Designing a minibinder against a bacterial phage integrase N-terminal SAM-like domain-containing protein

Target sequence: MYGKKLFEQVKDKIRVKHYSINTEKTYAHWIYHYVLFHNKKHPKDMGKPEIEAFLTSLAKQSMAATTQNQALNAIMFLYNDILGISMKEANRNHTERR

Starting binder: MTDEERFQLFLSWPKADQLRIINRFPEAEAEGEEILARKLGLTPREVVDFLFRAFDRYLDELAQ

The predicted pose of the binder on its target:
Amino acid sequence: MYGKKLFEQVKDKIRVKHYSINTEKTYAHWIYHYVLFHNKKHPKDMGKPEIEAFLTSLAKQSMAATTQNQALNAIMFLYNDILGISMKEANRNHTERR
Amino acid sequence: MTDEERFQLFLSWPKADQLRIINRFPEAEAEGEEILARKLGLTPREVVDFLFRAFDRYLDELAQ
């Protein structure tokens, strides 16, 4: 009893929001890598430090800014929409721009 | 072949081969998806459903 598989929840929520199949794939892959980067720790036990560490690792790999934004969008979707946890402060801060 | 039979076939591959496909980043995923489609006879839509299932399987192995 439970429908707790993480990627079943991701799939169901994406379908309710009518996101494209391409967005579906991209979000699933980013969420998977985020969890894997932190040794498969459950996202409910992670937060802003873990999100920032993951994004920093992408930047250190010289990934494009658009790629890093895709990852952030997927992770924000995970927390805001799947887990019901507001992670607005995990966004890149406008002060970083300088 | 049913979806379950395909999934079990994938799980029978050497673990390194499984991880080489599953752990690709999204921008590099197209090659892995093509390998899955070719080796397992999956349509593009079936590949997406397969990946979701594989991701849950791998995460479940470390969960309680």

All structures and binding outcomes described here are computed predictions, not measurements.

The first round tries V48Y in the binder's fourth helix, where valine rests against the target's I21 and K25. The predicted effect on binding, judged against the starting design, is a reduction. The model cannot place the complex reliably, so there are no contacts to explain why. The starting design remains the incumbent, the best so far, which changes only when a variant beats it.

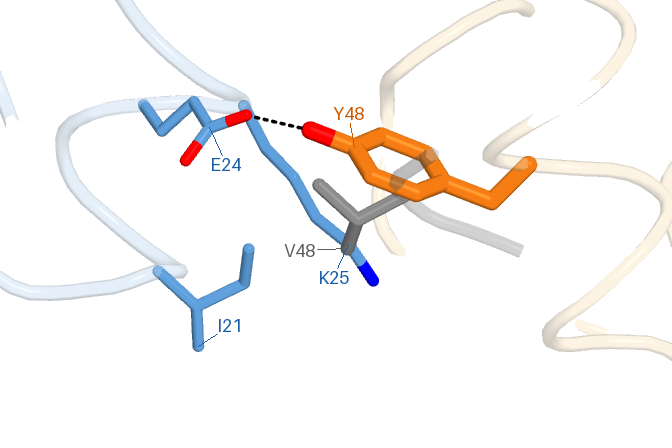
V48Y near target I21, E24 and K25, with the old side chain gray, the new one orange and target residues blue. Dashes in these pictures mark polar contacts in a single prediction; some don't hold up in repeat predictions, and the text doesn't count them.

Round two replaces the same valine with phenylalanine. V48F is a predicted loss for binding. Again no trustworthy pose emerges, so the cause is unclear, and valine stays.

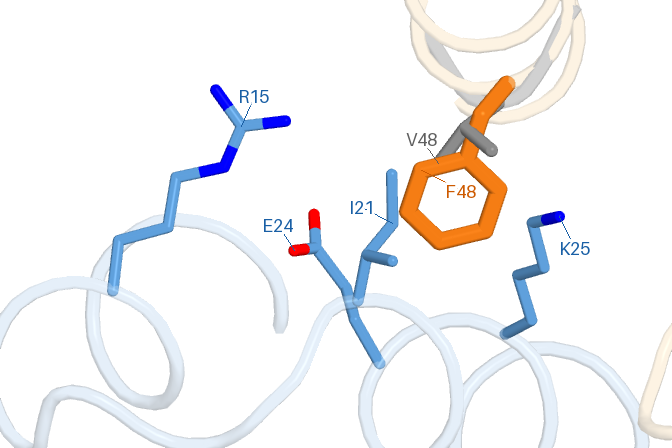
V48F near target R15, I21, E24 and K25.

Round three combines F50I, F52Y and A63S in the fourth helix. Of the old residues, only F52 steadily touches the target, at F7, V10, K11, E24 and A28. Our model suggests that the combination enhances recognition of the target. Y52 keeps those neighbors and adds a hydrogen bond to target E24, S63 meets target K40, and I50 has no lasting contact. Tyrosine plausibly suits a site that mixes nonpolar and charged groups, though no mutation can be credited alone. All three enter the incumbent.

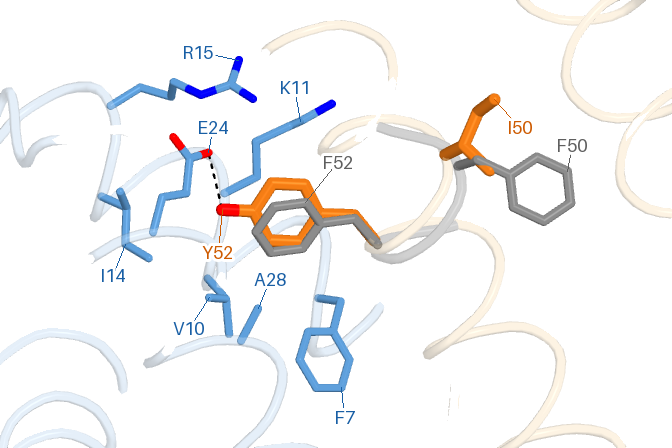
F52Y and F50I, with target F7, V10, K11, I14, R15, E24 and A28.

Round four tries I22Y in the second helix, where isoleucine leans on target Y32. With I22Y, the binder is expected to bind less tightly. Tyrosine touches the same residue and gains no partner, so the contacts do not explain the decline.

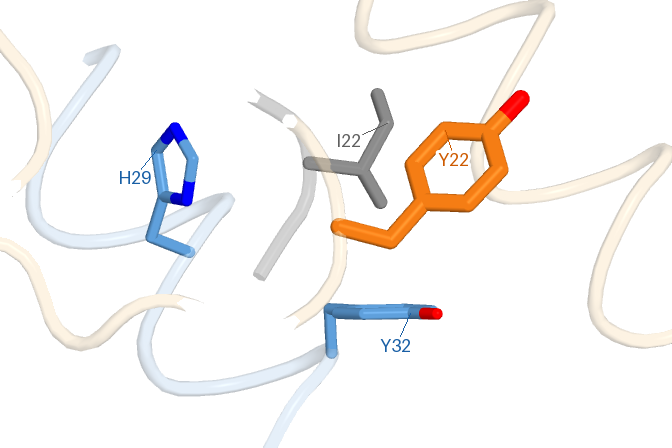
I22Y beside target H29 and Y32.

Round five makes F25I, L62R and S63A. The binder's loop residue F25 lies against target W30, H33 and M63, while its L62 and S63 touch target K40. In terms of predicted binding, the variant is inferior to the incumbent. I25 keeps its partners, and R62 still meets K40 while hydrogen bonding to the backbone of target N39. A63 loses contact, and the salt bridge from binder E33 to target K25 disappears. Isoleucine may fit aromatic neighbors less well than a flat ring, but the blame cannot be apportioned.

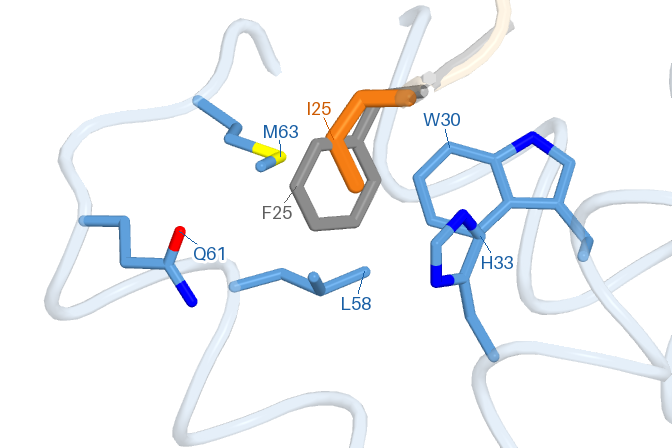
F25I among target W30, H33, L58, Q61 and M63.

Round six tests P26D in the same loop, where proline nestles against target T26, H29 and W30. The computed effect on binding is a reduction. Aspartate finds no stable partner, and although binder N23 now lies against target H33, it loses its hydrogen bond to target Y32. Binder Y52 also leaves target V10. Proline probably supplies both a nonpolar surface and a backbone constraint that aspartate lacks.

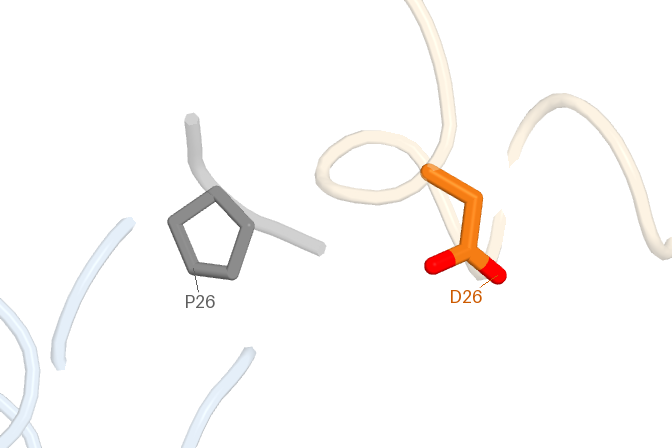
P26D, with the old binder laid onto the new pose.

Round seven makes F55K in the fourth helix, where the ring sits among target F7, A28, H29 and Y32. F55K is a modelled loss for binding. Lysine retains only F7 and Y32. Binder Y58 gains contact with Y32, but binder R24 and F25 let go of target H33. A charge is probably costly in this largely nonpolar site.

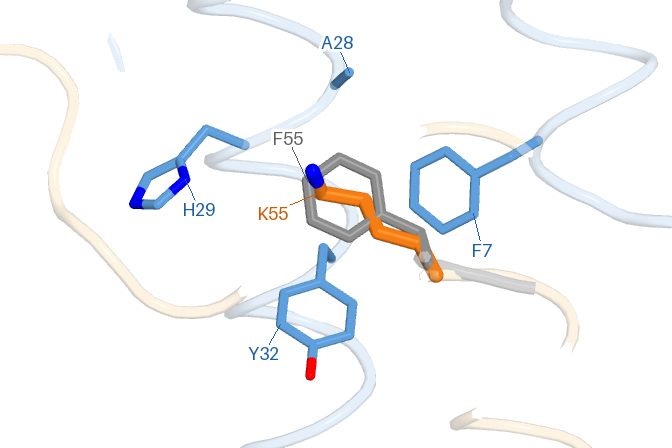
F55K among target F7, A28, H29 and Y32.

Round eight tries L59D one helical turn along, where leucine touches target F7, Y32, V35 and K40. Our model suggests that L59D has little effect on recognition of the target. Aspartate makes no persistent contact, while binder R24 gains a hydrogen bond to target H29. That bond may compensate, or the leucine may matter less than its contacts imply. The incumbent keeps L59.

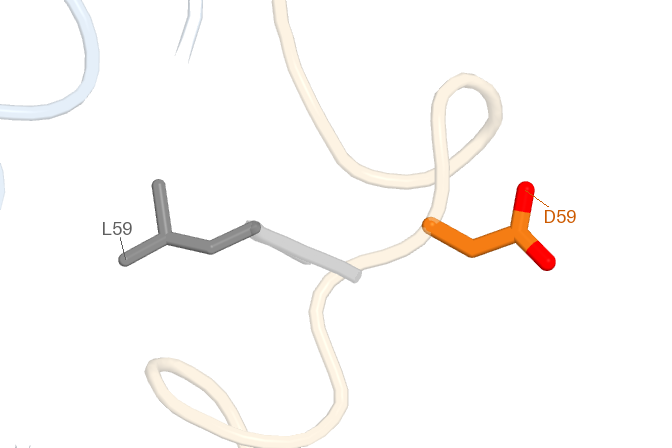
L59D, with the old binder laid onto the new pose.

Round nine returns to the proline that meets target T26, H29 and W30, making P26A. With P26A, the binder is expected to bind far less tightly. Alanine lies against target Y32 and H33 instead, and its backbone hydrogen bonds to H29. Binder N23 loses its bond to Y32, R24 its backbone bond to H33, and F25 trades target W30 for K25. Since an uncharged replacement also disrupts the loop's contacts, proline's likely role is to hold the loop in register.

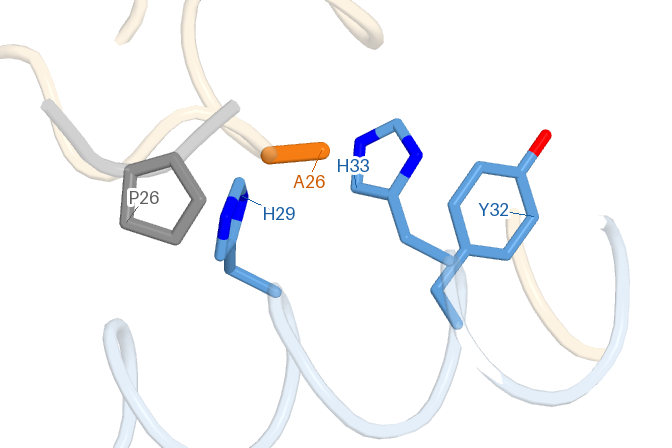
P26A near target H29, Y32 and H33, with the old binder laid onto the new pose.

Round ten tries F55M, again replacing the ring among target F7, A28, H29 and Y32. In terms of predicted binding, F55M makes the binder superior to the incumbent. Methionine keeps all these partners, so the contacts alone do not explain the gain. Flexible like lysine but uncharged, it may adapt to the site better than a rigid ring. M55 is carried forward.

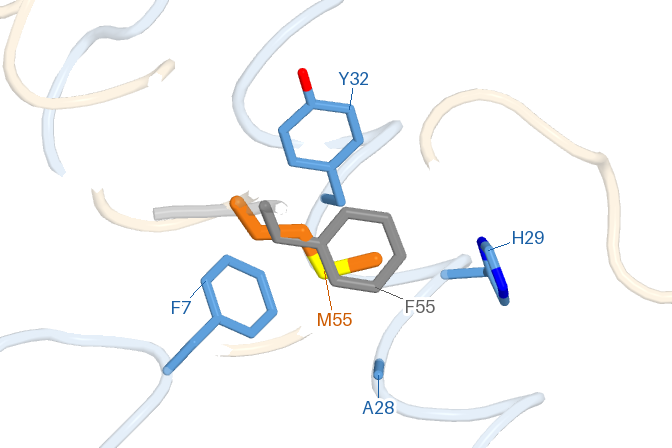
F55M among target F7, A28, H29 and Y32.

Round eleven makes E33D in the third helix, where glutamate forms a salt bridge with target K25 and a hydrogen bond to target H29. The predicted effect on binding is a reduction. Aspartate holds neither partner, and binder R24 also leaves H29. The charge is unchanged, so the shorter side chain probably lacks the reach.

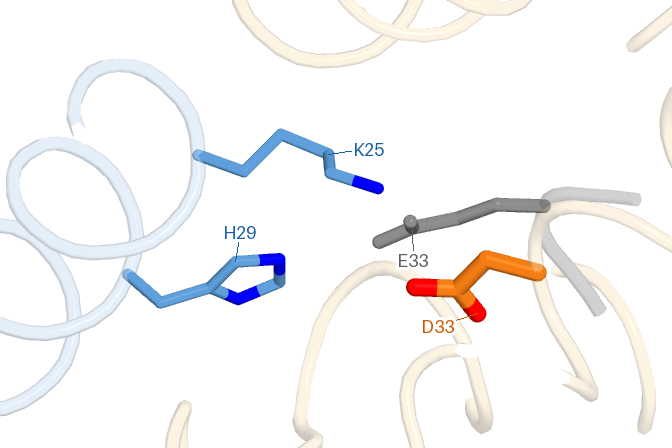
E33D near target K25 and H29.

Round twelve combines R24Q, E27M and S63W. Binder R24 touches target H29, bonds through its backbone to target H33 and sits near the like-charged target K25. Binder E27 grazes target W30, M63 and T67, and S63 grazes target K40. The combination is a computed loss for binding. The pose shifts, and W63 spreads over target V35 and K40 through P43, hydrogen bonding to the K41 backbone. Q24 loses contact, M27 only brushes K25, and binder F25 leaves W30, H33 and M63. The new contacts seem not to repay the loop's lost grip, though no single mutation is shown to be responsible.

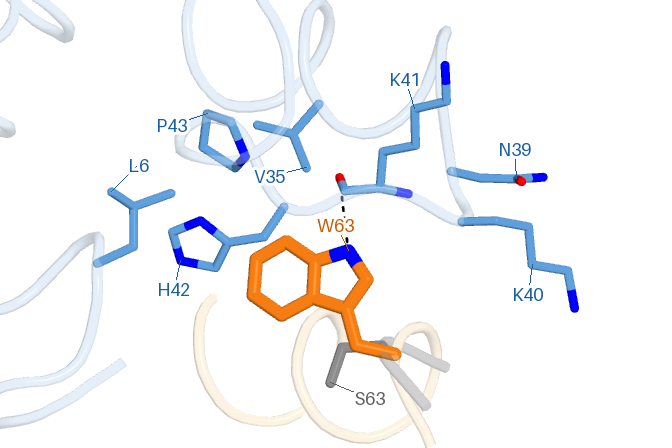
S63W near target L6, V35, N39, K40, K41, H42 and P43.

Round thirteen brings together N23G, F25I and E33V. Binder N23 makes a backbone hydrogen bond to target H33, F25 meets target W30, H33 and M63, and E33 engages target K25 and H29. Our model suggests that these mutations greatly hinder recognition of the target. G23, I25 and binder R24 all lose their hold, while V33 merely touches K25. I25 stayed in contact in round five, so the detachment probably involves the other mutations, perhaps through glycine's flexibility.

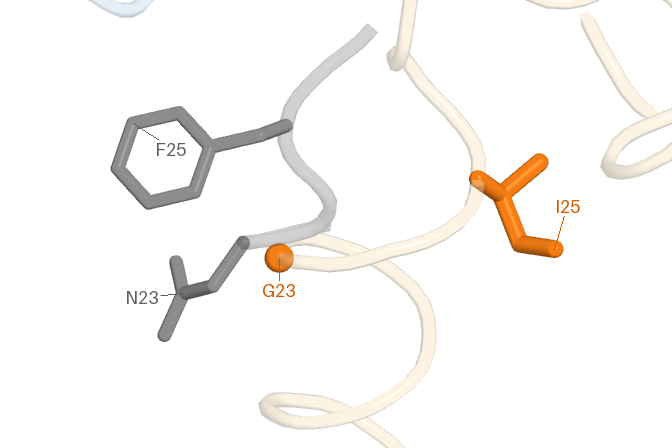
F25I and N23G, with the old binder laid onto the new pose.

Round fourteen tests S63W alone, replacing the serine that skims target K40. With S63W, the binder is expected to bind less tightly. Tryptophan covers target V35, K40, H42 and P43, but binder L59 loses K40. The bulky ring may disturb how the end of the helix sits, so touching more surface need not help.

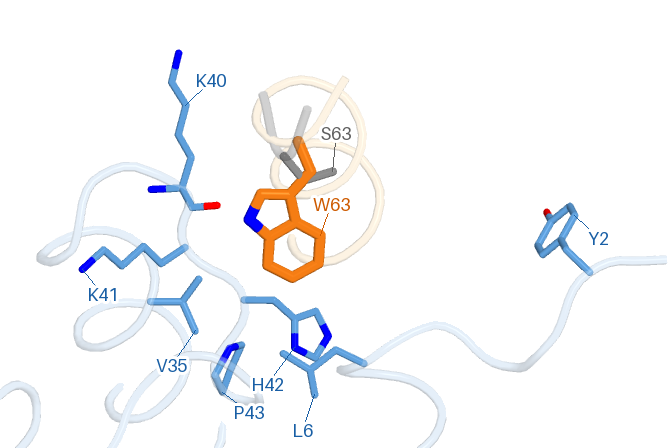
S63W near target Y2, L6, V35, K40, K41, H42 and P43.

Round fifteen retries V48Y, with the valine now touching target I21, E24 and K25. In terms of predicted binding, V48Y makes the binder far superior to the incumbent. Tyrosine lies along target K25, A28 and H29 and hydrogen bonds to H29, while binder E33 gives up its salt bridge with K25. The same mutation fares badly in round one, so the difference presumably lies in F50I, F52Y, F55M and A63S. Y52 and M55 also touch A28 and may help accommodate the ring, but no variant tests this. Y48 joins the incumbent.

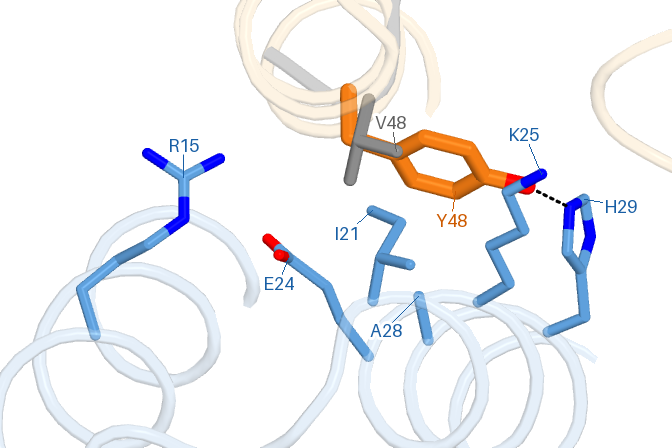
V48Y near target R15, I21, E24, K25, A28 and H29.

Round sixteen tries N23I in the second helix, where asparagine hydrogen bonds to target Y32 and, through its backbone, to target H33. The predicted effect on binding is a large reduction. Isoleucine only rests against H33. Binder I22 loses its backbone bond to target H29, and R24 releases H29 and H33. Binder F25 gains H29 and the E33 salt bridge returns, without rescuing the design. Asparagine likely positions this whole hydrogen-bonding segment.

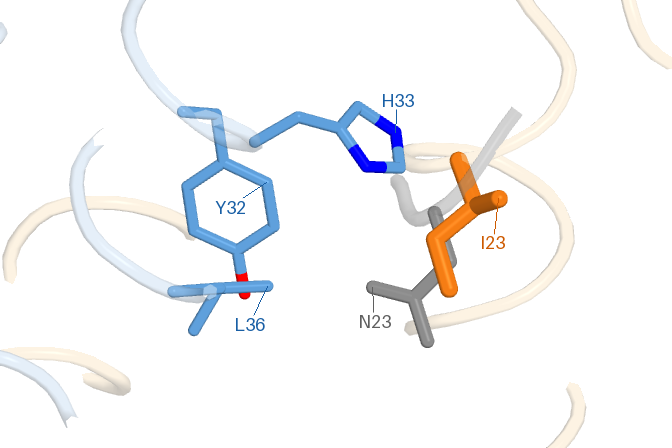
N23I near target Y32, H33 and L36.

The best design comes from round fifteen and carries V48Y, F50I, F52Y, F55M and A63S. It is predicted to bind far better than the starting design, with a confidently modelled interface.

Final binder: MTDEERFQLFLSWPKADQLRIINRFPEAEAEGEEILARKLGLTPREVYDILYRAMDRYLDELSQ

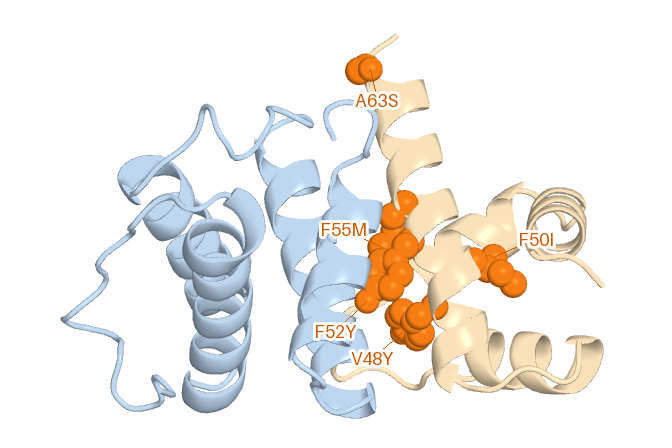
The final complex, with the target pale blue, the binder pale orange and the side chains that differ from the start as orange spheres.

The predictions favor a binder that grips the target around H29 with both a helix and a loop. On the helix, they favor flexible, nonpolar methionine at 55 and tyrosines at 52 and 48, which hydrogen bond to target E24 and H29. Y48 helps only in the later background. Binder R45 and D49 form salt bridges with target E24 and R15, and D56 bonds to the backbone of target L6 through E8, though these positions are untested.

In and around the loop, the predictions favor keeping I22, polar N23, rigid P26 and a full-length glutamate at 33. R24 and aromatic F25 also look worth keeping, although they are changed only in combinations. Position 59 tolerates aspartate, and the E33 salt bridge appears dispensable. The changes to avoid are lysine at 55, a bulky ring at 22 or 63, and anything that loosens the loop's hold on target H29, W30, Y32 and H33.